A phenylalanine sat in the middle of the site, among helix-borne leucines and a valine, with charged side chains around the rim. It belonged to our target, a CBS domain-containing protein from Enterobacteriaceae, of which we may have only one domain here.

The target sequence was: MRLLSLREVGDYLRPDERLAGEGLTVTMTLREALSQFVARRCETLPVVDAEGRPCGTLHFADLLRRR

We began with this 94-residue minibinder: EVVFTVNLEADLQFSVVREDDDNSFALLIDPRLGQVLFLYVRKDEDGRDVVFSRFVSLDEFRRLVAENGGPVTVTLENSRGETVTRTVLVRLEQ

The predicted pose of the binder on its target:
């Protein structure tokens, strides 16, 4: 994906799934999110808003779909 | 056949090959962490995504590509310890 720096976590999150814990932010780029999946060795990450409130979950599998 | 075109001098690379509606293979290369991640995602009988992965150091990835002339065979594991072995073709570009 050549546009990893232009797409954001908020474009791919699942708003109905909310997980506790340190998360990604909605405006974080996919580039940054992918680095977090690698760094944390995980397949899902919570997503928080600007106030730190859980607002969804990013699943690595969802990034493999064409949009 | 699954083919990834890779530039080993680039920054973070994420490439996805969709084999069909239910099966996708991905390669993520993170030079800052010196890590390569192979991912394979398929649907199980309930329609849920099952994710298999394998982390390989960037140095080992380079060795595997060079020694085999492109084909790379990896065994990936899911969160339940189930495994799948896949061969992908890696093409290096400048």
């Amino acid at each position: 994906m050549r546009l990893l720096s232009l797409r954001e976590v908020g474009d791919y999150l699942r708003p109905d799934e909310r997980l506790a814990g340190e998360g990604l932010t909605v405006t974080m780029t996919l580039r940054e999110a992918l680095s977090q999946f690698v760094a944390r060795r995980c397949e899902t990450l919570p997503v928080v808003d600007a106030e730190g409130r859980p607002c969804g979950t990013l699943h690595f599998a969802d990034l493999l779909r064409r949009r | 056949e699954v083919v990834f075109t890779v530039n080993l001098e680039a920054d973070l690379q994420f490439s996805v090959v969709r084999e069909d509606d239910d099966n996708s293979f991905a390669l993520l290369i993170d030079p800052r962490l010196g890590q390569v991640l192979f991912l394979y995602v398929r649907k199980d009988e309930d329609g849920r995504d099952v994710v298999f992965s394998r982390f390989v150091s960037l140095d080992e990835f380079r060795r595997l590509v060079a020694e085999n002339g492109g084909p790379v065979t990896v065994t990936l594991e899911n969160s339940r310890g189930e495994t799948v072995t896949r061969t992908v073709l890696v093409r290096l570009e400048q």

All structures and binding effects here were computed, not measured, and may be mistaken.

That phenylalanine was target Phe60. The binder laid its strands across it and across target Leu34, Val38 and Leu64, while its loops reached target Arg31 and Ala39. A script chose replacements in the binder and made them on the best design so far, which I'll call the baseline. Only a design that came out ahead was carried forward.

## Design 1: p.Gln35Met

We started on binder strand 4, where Gln35 only grazed target Val38 and Arg41. With methionine there, predicted binding was essentially unchanged. The new side chain did settle against Val38, but that small nonpolar contact apparently added little.

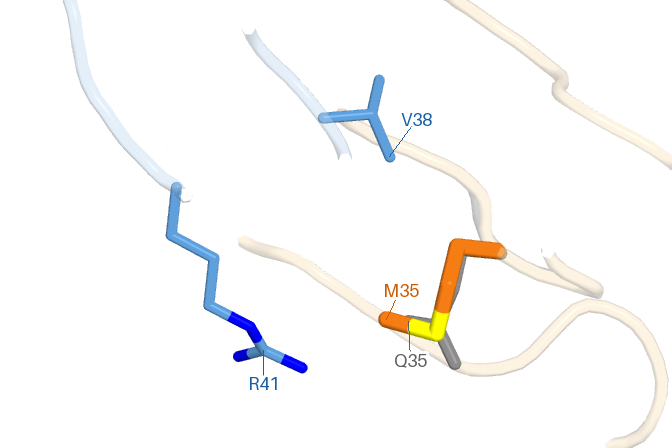
The p.Gln35Met replacement, with the old side chain in gray, the new one in orange, and target Val38 and Arg41 in blue. Here and below, any dashes link polar atoms that lie close in one sampled model; the text counts only contacts that most of the models share.

## Design 2: p.Leu37Met

Two residues along, binder Leu37 rested on target Phe60. Changing it to methionine made predicted binding much stronger, and this became the baseline. Met37 lay against the same ring, while binder Phe55 lost touch with target Val38. With no new partner to explain the gain, my inference is that a flexible, unbranched chain fitted Phe60 better.

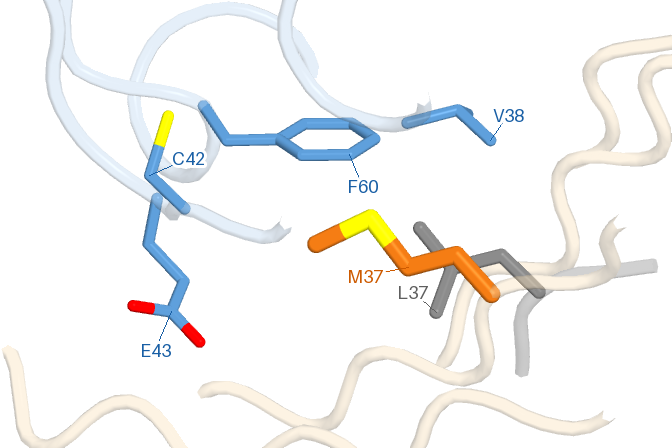
The p.Leu37Met replacement beside target Val38, Cys42, Glu43 and Phe60.

## Design 3: p.Leu39Glu

Binder Leu39, which touched target Phe60 and Leu64, became glutamate. The design came out behind in the prediction. Glu39 still reached Phe60, but it gave up Leu64 and sat close to target Glu43, so charge repulsion and lost nonpolar contact were both plausible costs.

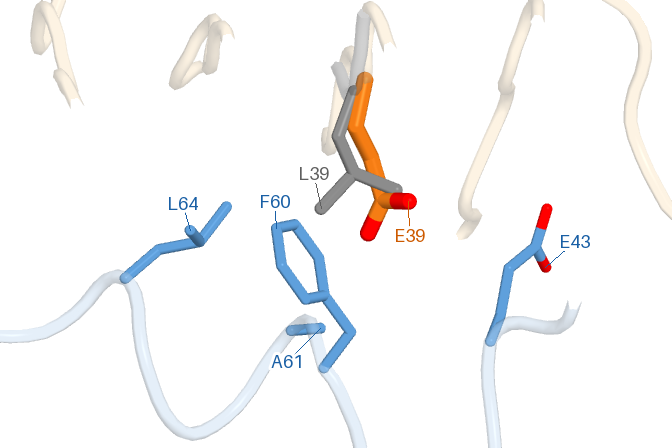
The p.Leu39Glu replacement with target Glu43, Phe60, Ala61 and Leu64.

## Design 4: p.Ser24Thr

On strand 3, binder Ser24 leaned against target Leu64. Threonine left the design level with the baseline in the prediction. It touched the same leucine, which suggested that an extra methyl group had room but little to contribute.

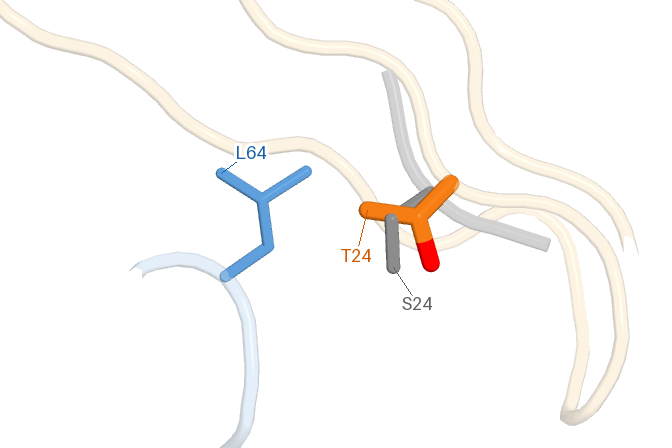
The p.Ser24Thr replacement next to target Leu64.

## Design 5: p.Asp30Leu and p.Gln35Lys

Binder Asp30 hydrogen-bonded to target Ser35, while binder Gln35, in this baseline, lay against target Val38 and hydrogen-bonded to target Arg41. With leucine and lysine in their places, predicted binding was weaker. Both new residues touched Val38, but neither hydrogen bond survived, and binder Leu33 left target Val38 and Ala39. Those losses may have outweighed gains elsewhere, though neither replacement could be blamed alone.

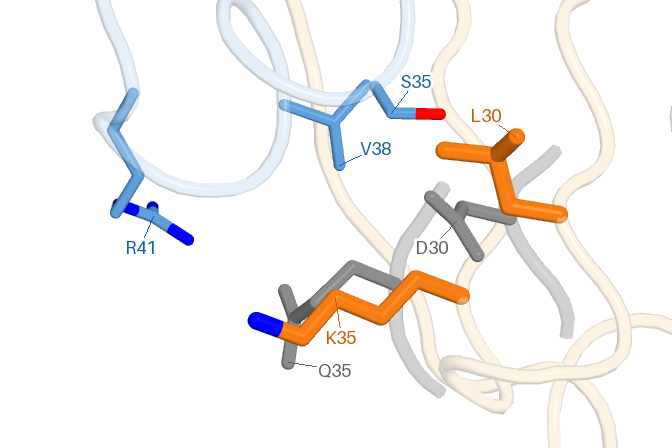
The p.Asp30Leu and p.Gln35Lys replacements near target Ser35, Val38 and Arg41.

## Design 6: p.Leu28Trp

Binder Leu28, on strand 3, nestled among target Leu34, Val38 and Phe60. Tryptophan there put the design far behind in the prediction. The binder could no longer be placed reliably on the target, so there were no new contacts to read. The double ring was probably too large for the space.

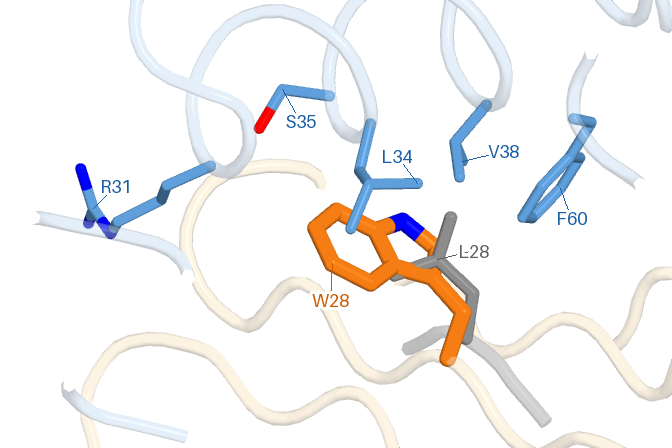
The p.Leu28Trp replacement with target Leu34, Val38 and Phe60.

## Design 7: p.Phe14Asp

On strand 2, binder Phe14 spanned target Leu4, Leu34, Phe60 and Leu64. When it became aspartate, predicted binding weakened. Asp14 kept the first two leucines, touched target Arg2 and hydrogen-bonded to the backbone of target Leu3, but missed Phe60 and Leu64. A short, charged side chain seemed a poor cover for that oily patch.

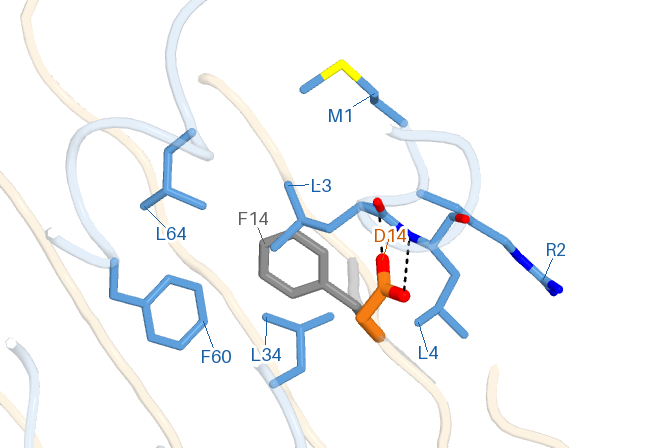
The p.Phe14Asp replacement among target Arg2, Leu3, Leu4, Leu34, Phe60 and Leu64.

## Design 8: p.Asp49Glu and p.Ser53Thr

Both replacements lay on strand 5. Binder Asp49 formed salt bridges with target Arg14 and Arg65, touched target Ala61 and sat near target Asp62; binder Ser53 hydrogen-bonded to target Glu43. The prediction was roughly a tie. Glu49 kept the Arg14 bridge and stayed near Asp62, while Thr53 touched Glu43 without the hydrogen bond. A salt bridge gained between binder Asp11 and target Arg31 may have offset the losses.

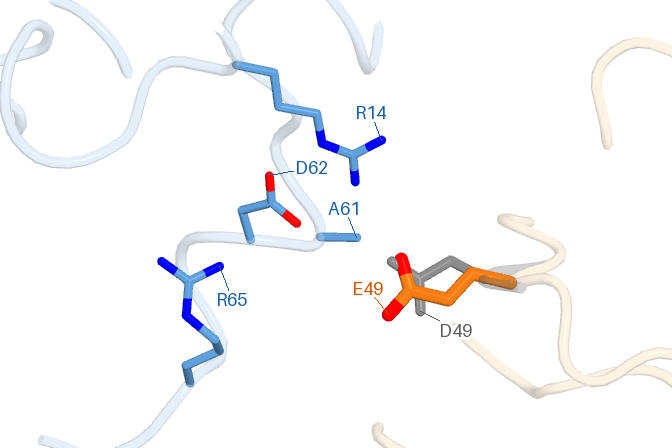
The p.Asp49Glu replacement with target Arg14, Ala61, Asp62 and Arg65.

## Design 9: p.Gln35Glu and p.Val41Trp

Back on strand 4, binder Gln35 met target Val38 and Arg41, and binder Val41 met target Ala61 and Leu64. With glutamate and tryptophan, predicted binding was much weaker. Glu35 kept Val38 and formed a salt bridge with Arg41, while Trp41 touched Leu64 and traded Ala61 for target Arg65. I suspect the tryptophan's bulk, but it was never tested alone.

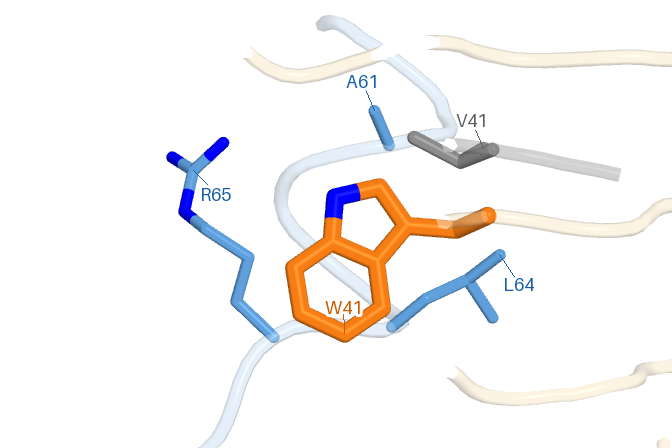
The p.Val41Trp replacement beside target Ala61, Leu64 and Arg65.

## Design 10: p.Phe14Tyr and p.Asp30Thr

This design added a hydroxyl to binder Phe14, amid target Phe60 and its neighboring leucines, and replaced binder Asp30, the partner of target Ser35. It fell behind in the prediction. Tyr14 kept the ring's contacts, whereas Thr30 touched target Val38 and lost the hydrogen bond. Either that loss or a hydroxyl in nonpolar surroundings could have been responsible.

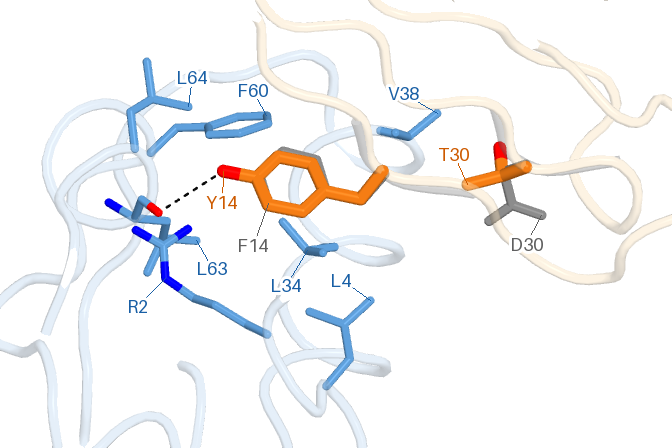
The p.Phe14Tyr and p.Asp30Thr replacements with target Leu4, Leu34, Val38, Phe60 and Leu64.

## Design 11: p.Arg18Tyr

Binder Arg18, on strand 2, just brushed target Leu64 and Arg65. Tyrosine in its place gave weaker predicted binding. It found no lasting partner on the target, and nearby binder Val16 slipped off Leu64, so the cost may have been indirect.

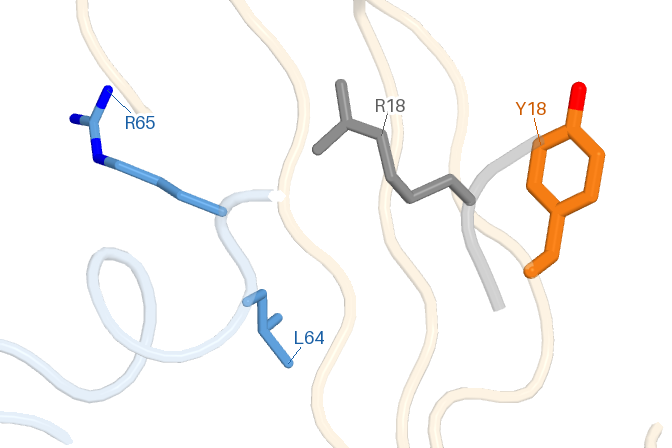
The p.Arg18Tyr replacement near target Leu64 and Arg65.

## Design 12: p.Phe14Met and p.Arg18Glu

Here binder Phe14, on the target's nonpolar patch, became methionine, and binder Arg18, skimming target Leu64 and Arg65, became glutamate. Predicted binding hardly moved. Met14 held target Leu34, Phe60 and Leu64 and exchanged target Leu4 for Met1, while Glu18 only grazed Leu64. Methionine seemed able to stand in for the ring, at least in this pairing.

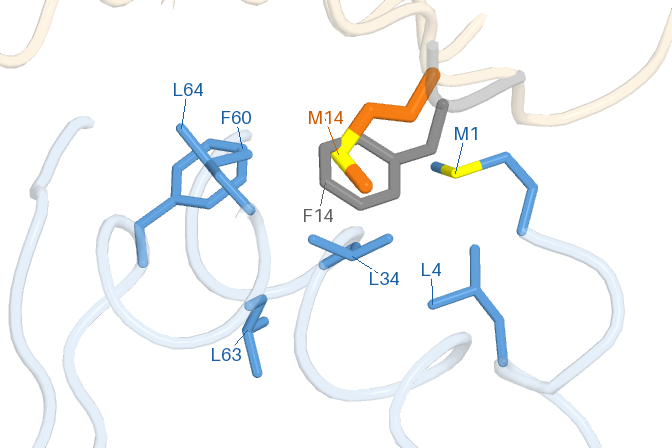
The p.Phe14Met replacement among target Met1, Leu4, Leu34, Phe60 and Leu64.

## Design 13: p.Ser53Asp

Aspartate replaced binder Ser53, the hydrogen-bond partner of target Glu43. The result was far weaker predicted binding. The bond disappeared, and two negative charges now sat close together. Threonine had also lost that bond in design 8 without an overall penalty, so repulsion was the likelier cause.

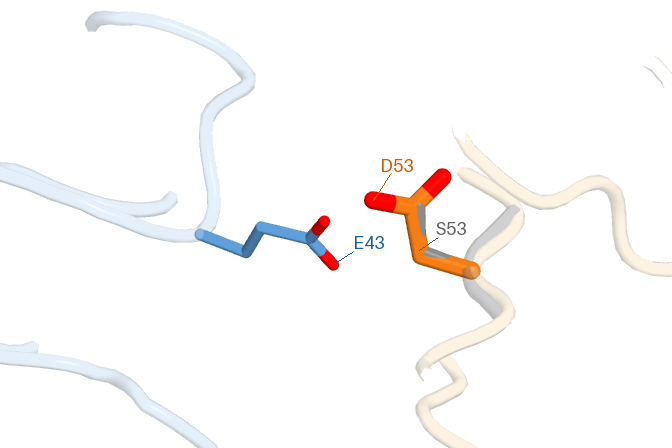
The p.Ser53Asp replacement next to target Glu43.

## Design 14: p.Met37Trp

Next, binder Met37, lying on target Phe60, gave way to tryptophan. This design came out behind in the prediction. Trp37 reached target Phe37 and Cys42 as well as Phe60, but binder Leu28 lost Phe60, binder Leu39 lost target Leu64, and binder Ser53 lost its hydrogen bond. The ring apparently won its contacts at its neighbors' expense.

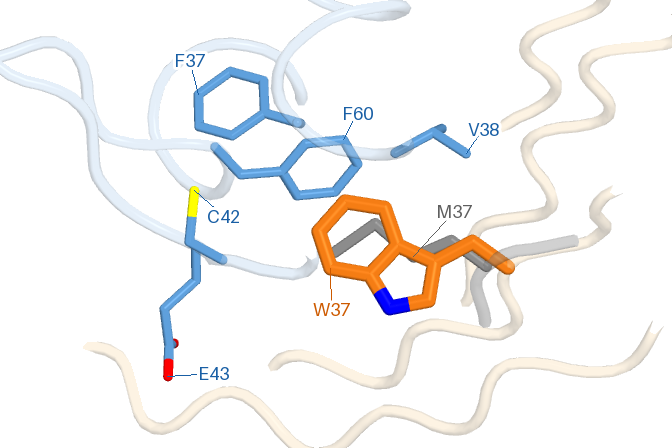
The p.Met37Trp replacement with target Phe37, Cys42, Glu43 and Phe60.

## Design 15: p.Ala26Met

Binder Ala26, on strand 3, set its methyl group against target Leu64. Lengthening it to methionine weakened predicted binding sharply. Met26 still touched only Leu64, while binder Leu39 lost that contact. Perhaps the strand lay too close to the target helix to admit a long side chain.

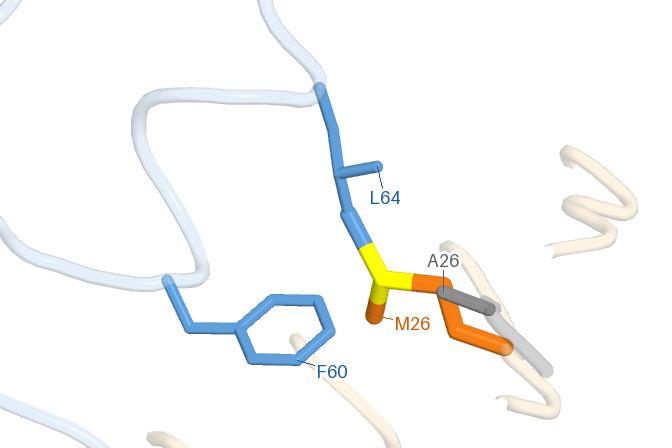
The p.Ala26Met replacement beside target Phe60 and Leu64.

## Design 16: p.Leu28Trp and p.Asp30Ser

Tryptophan again replaced binder Leu28, amid target Leu34, Val38 and Phe60, and serine replaced binder Asp30, which bonded to target Ser35. The pair landed far behind in the prediction. No trustworthy arrangement of the complex emerged. Tryptophan alone had done the same, so serine evidently offered no rescue.

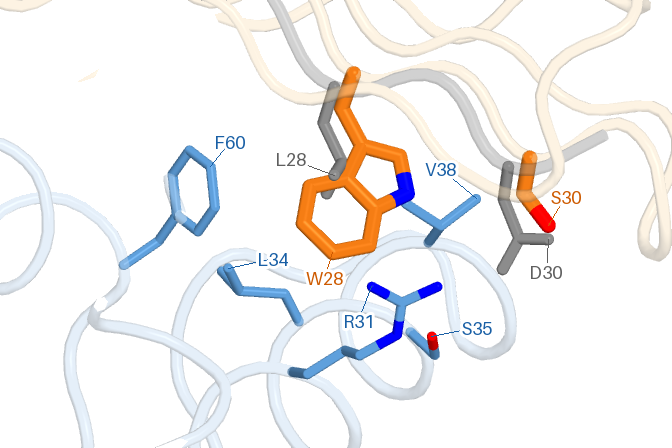
The p.Leu28Trp and p.Asp30Ser replacements with target Leu34, Ser35, Val38 and Phe60.

## Design 17: p.Leu28Met

The same binder leucine, touching target Leu34, Val38 and Phe60, now became methionine. Predicted binding was much weaker. Met28 kept Leu34 and Val38 but lost Phe60, suggesting that this spot needed leucine's branched shape. Notice that the identical exchange had helped greatly at binder position 37.

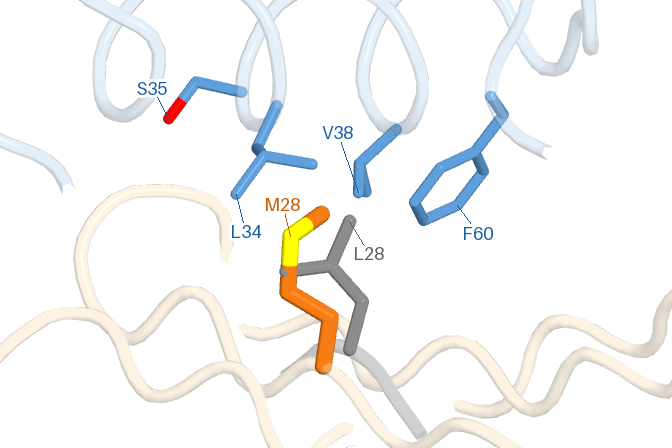
The p.Leu28Met replacement among target Leu34, Ser35, Val38 and Phe60.

## Design 18: p.Leu12Phe and p.Val41Phe

Binder Leu12, in a loop, touched target Arg31 and Leu34 and made a backbone hydrogen bond to that arginine; binder Val41 touched target Ala61 and Leu64. With phenylalanine at both, the design came out far behind in the prediction. Phe12 kept only Leu34, Phe41 added target Phe60, and binder Leu39 lost Leu64. Either ring might have disturbed the fit.

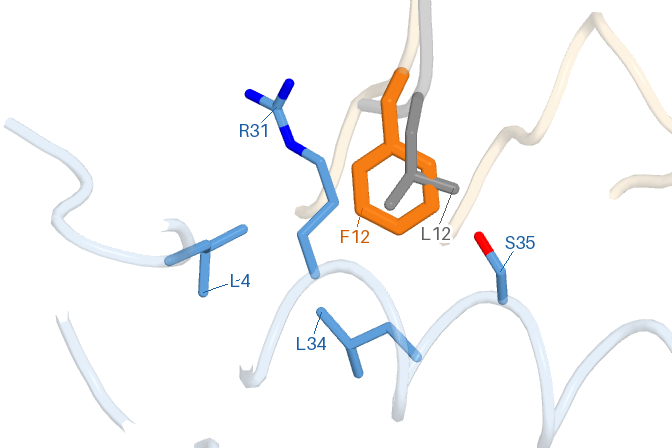
The p.Leu12Phe replacement near target Leu4, Arg31, Leu34 and Ser35.

## Design 19: p.Leu33Val and p.Leu39Gln

Binder Leu33, in a loop, rested on target Val38 and Ala39, and binder Leu39 on target Phe60 and Leu64. With valine and glutamine, predicted binding was stronger, and the design became the baseline. Val33 kept only Ala39, and Gln39 only Phe60. Elsewhere, binder Ala26, Asp30 and Phe55 gained target Phe60, Val38 and Cys42 respectively, while binder Val41 lost target Ala61 and binder Val51 lost target Glu43. The sheet may have settled differently, with neutral glutamine avoiding the repulsion that glutamate met, but neither replacement could be credited alone.

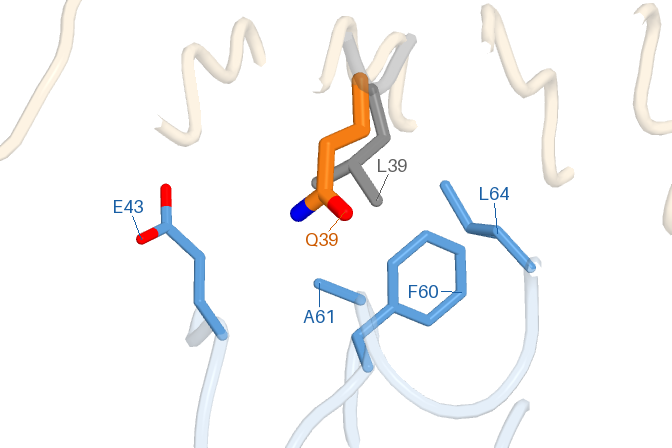
The p.Leu39Gln replacement with target Glu43, Phe60, Ala61 and Leu64.

## What the target wanted

Design 19 was the best overall, carrying p.Leu33Val, p.Leu37Met and p.Leu39Gln. Its predicted binding was much stronger than the starting design's, and its interface was modelled with confidence.

Its sequence was: EVVFTVNLEADLQFSVVREDDDNSFALLIDPRVGQVMFQYVRKDEDGRDVVFSRFVSLDEFRRLVAENGGPVTVTLENSRGETVTRTVLVRLEQ

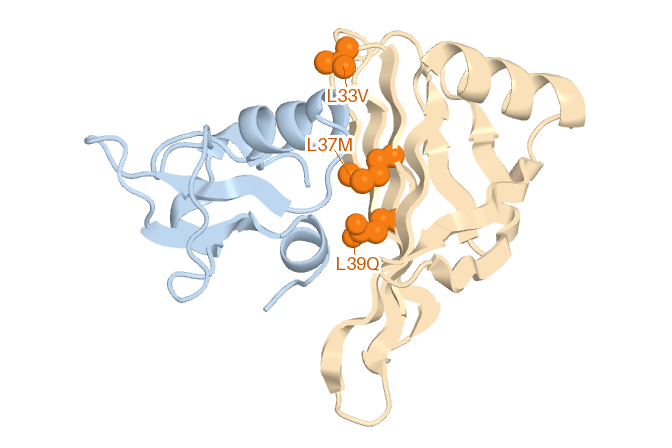
The whole final complex, with the target in pale blue, the binder in pale orange, and the side chains from p.Leu33Val, p.Leu37Met and p.Leu39Gln as orange spheres.

The predictions favored a closely fitted nonpolar cover for target Phe60, Leu34, Val38 and Leu64. On the binder, that meant flexible methionine at 37, branched leucine at 28, small alanine at 26, and phenylalanine, or perhaps methionine, at 14. Valine at 33 and glutamine at 39 were favored as a pair.

Around that core, the best design kept hydrogen bonds from binder Asp30, Gln35 and Ser53 to target Ser35, Arg41 and Glu43 respectively, though none was shown to be essential.

The predictions argued against negative charge near target Glu43, at binder positions 39 and 53, and against aspartate at 14 or tyrosine at 18. They also disfavored extra bulk at binder positions 26, 28 and 37, and possibly at 12 and 41, which were only changed in pairs. On this target, they rewarded a side chain that fitted its space over one that simply reached more neighbors.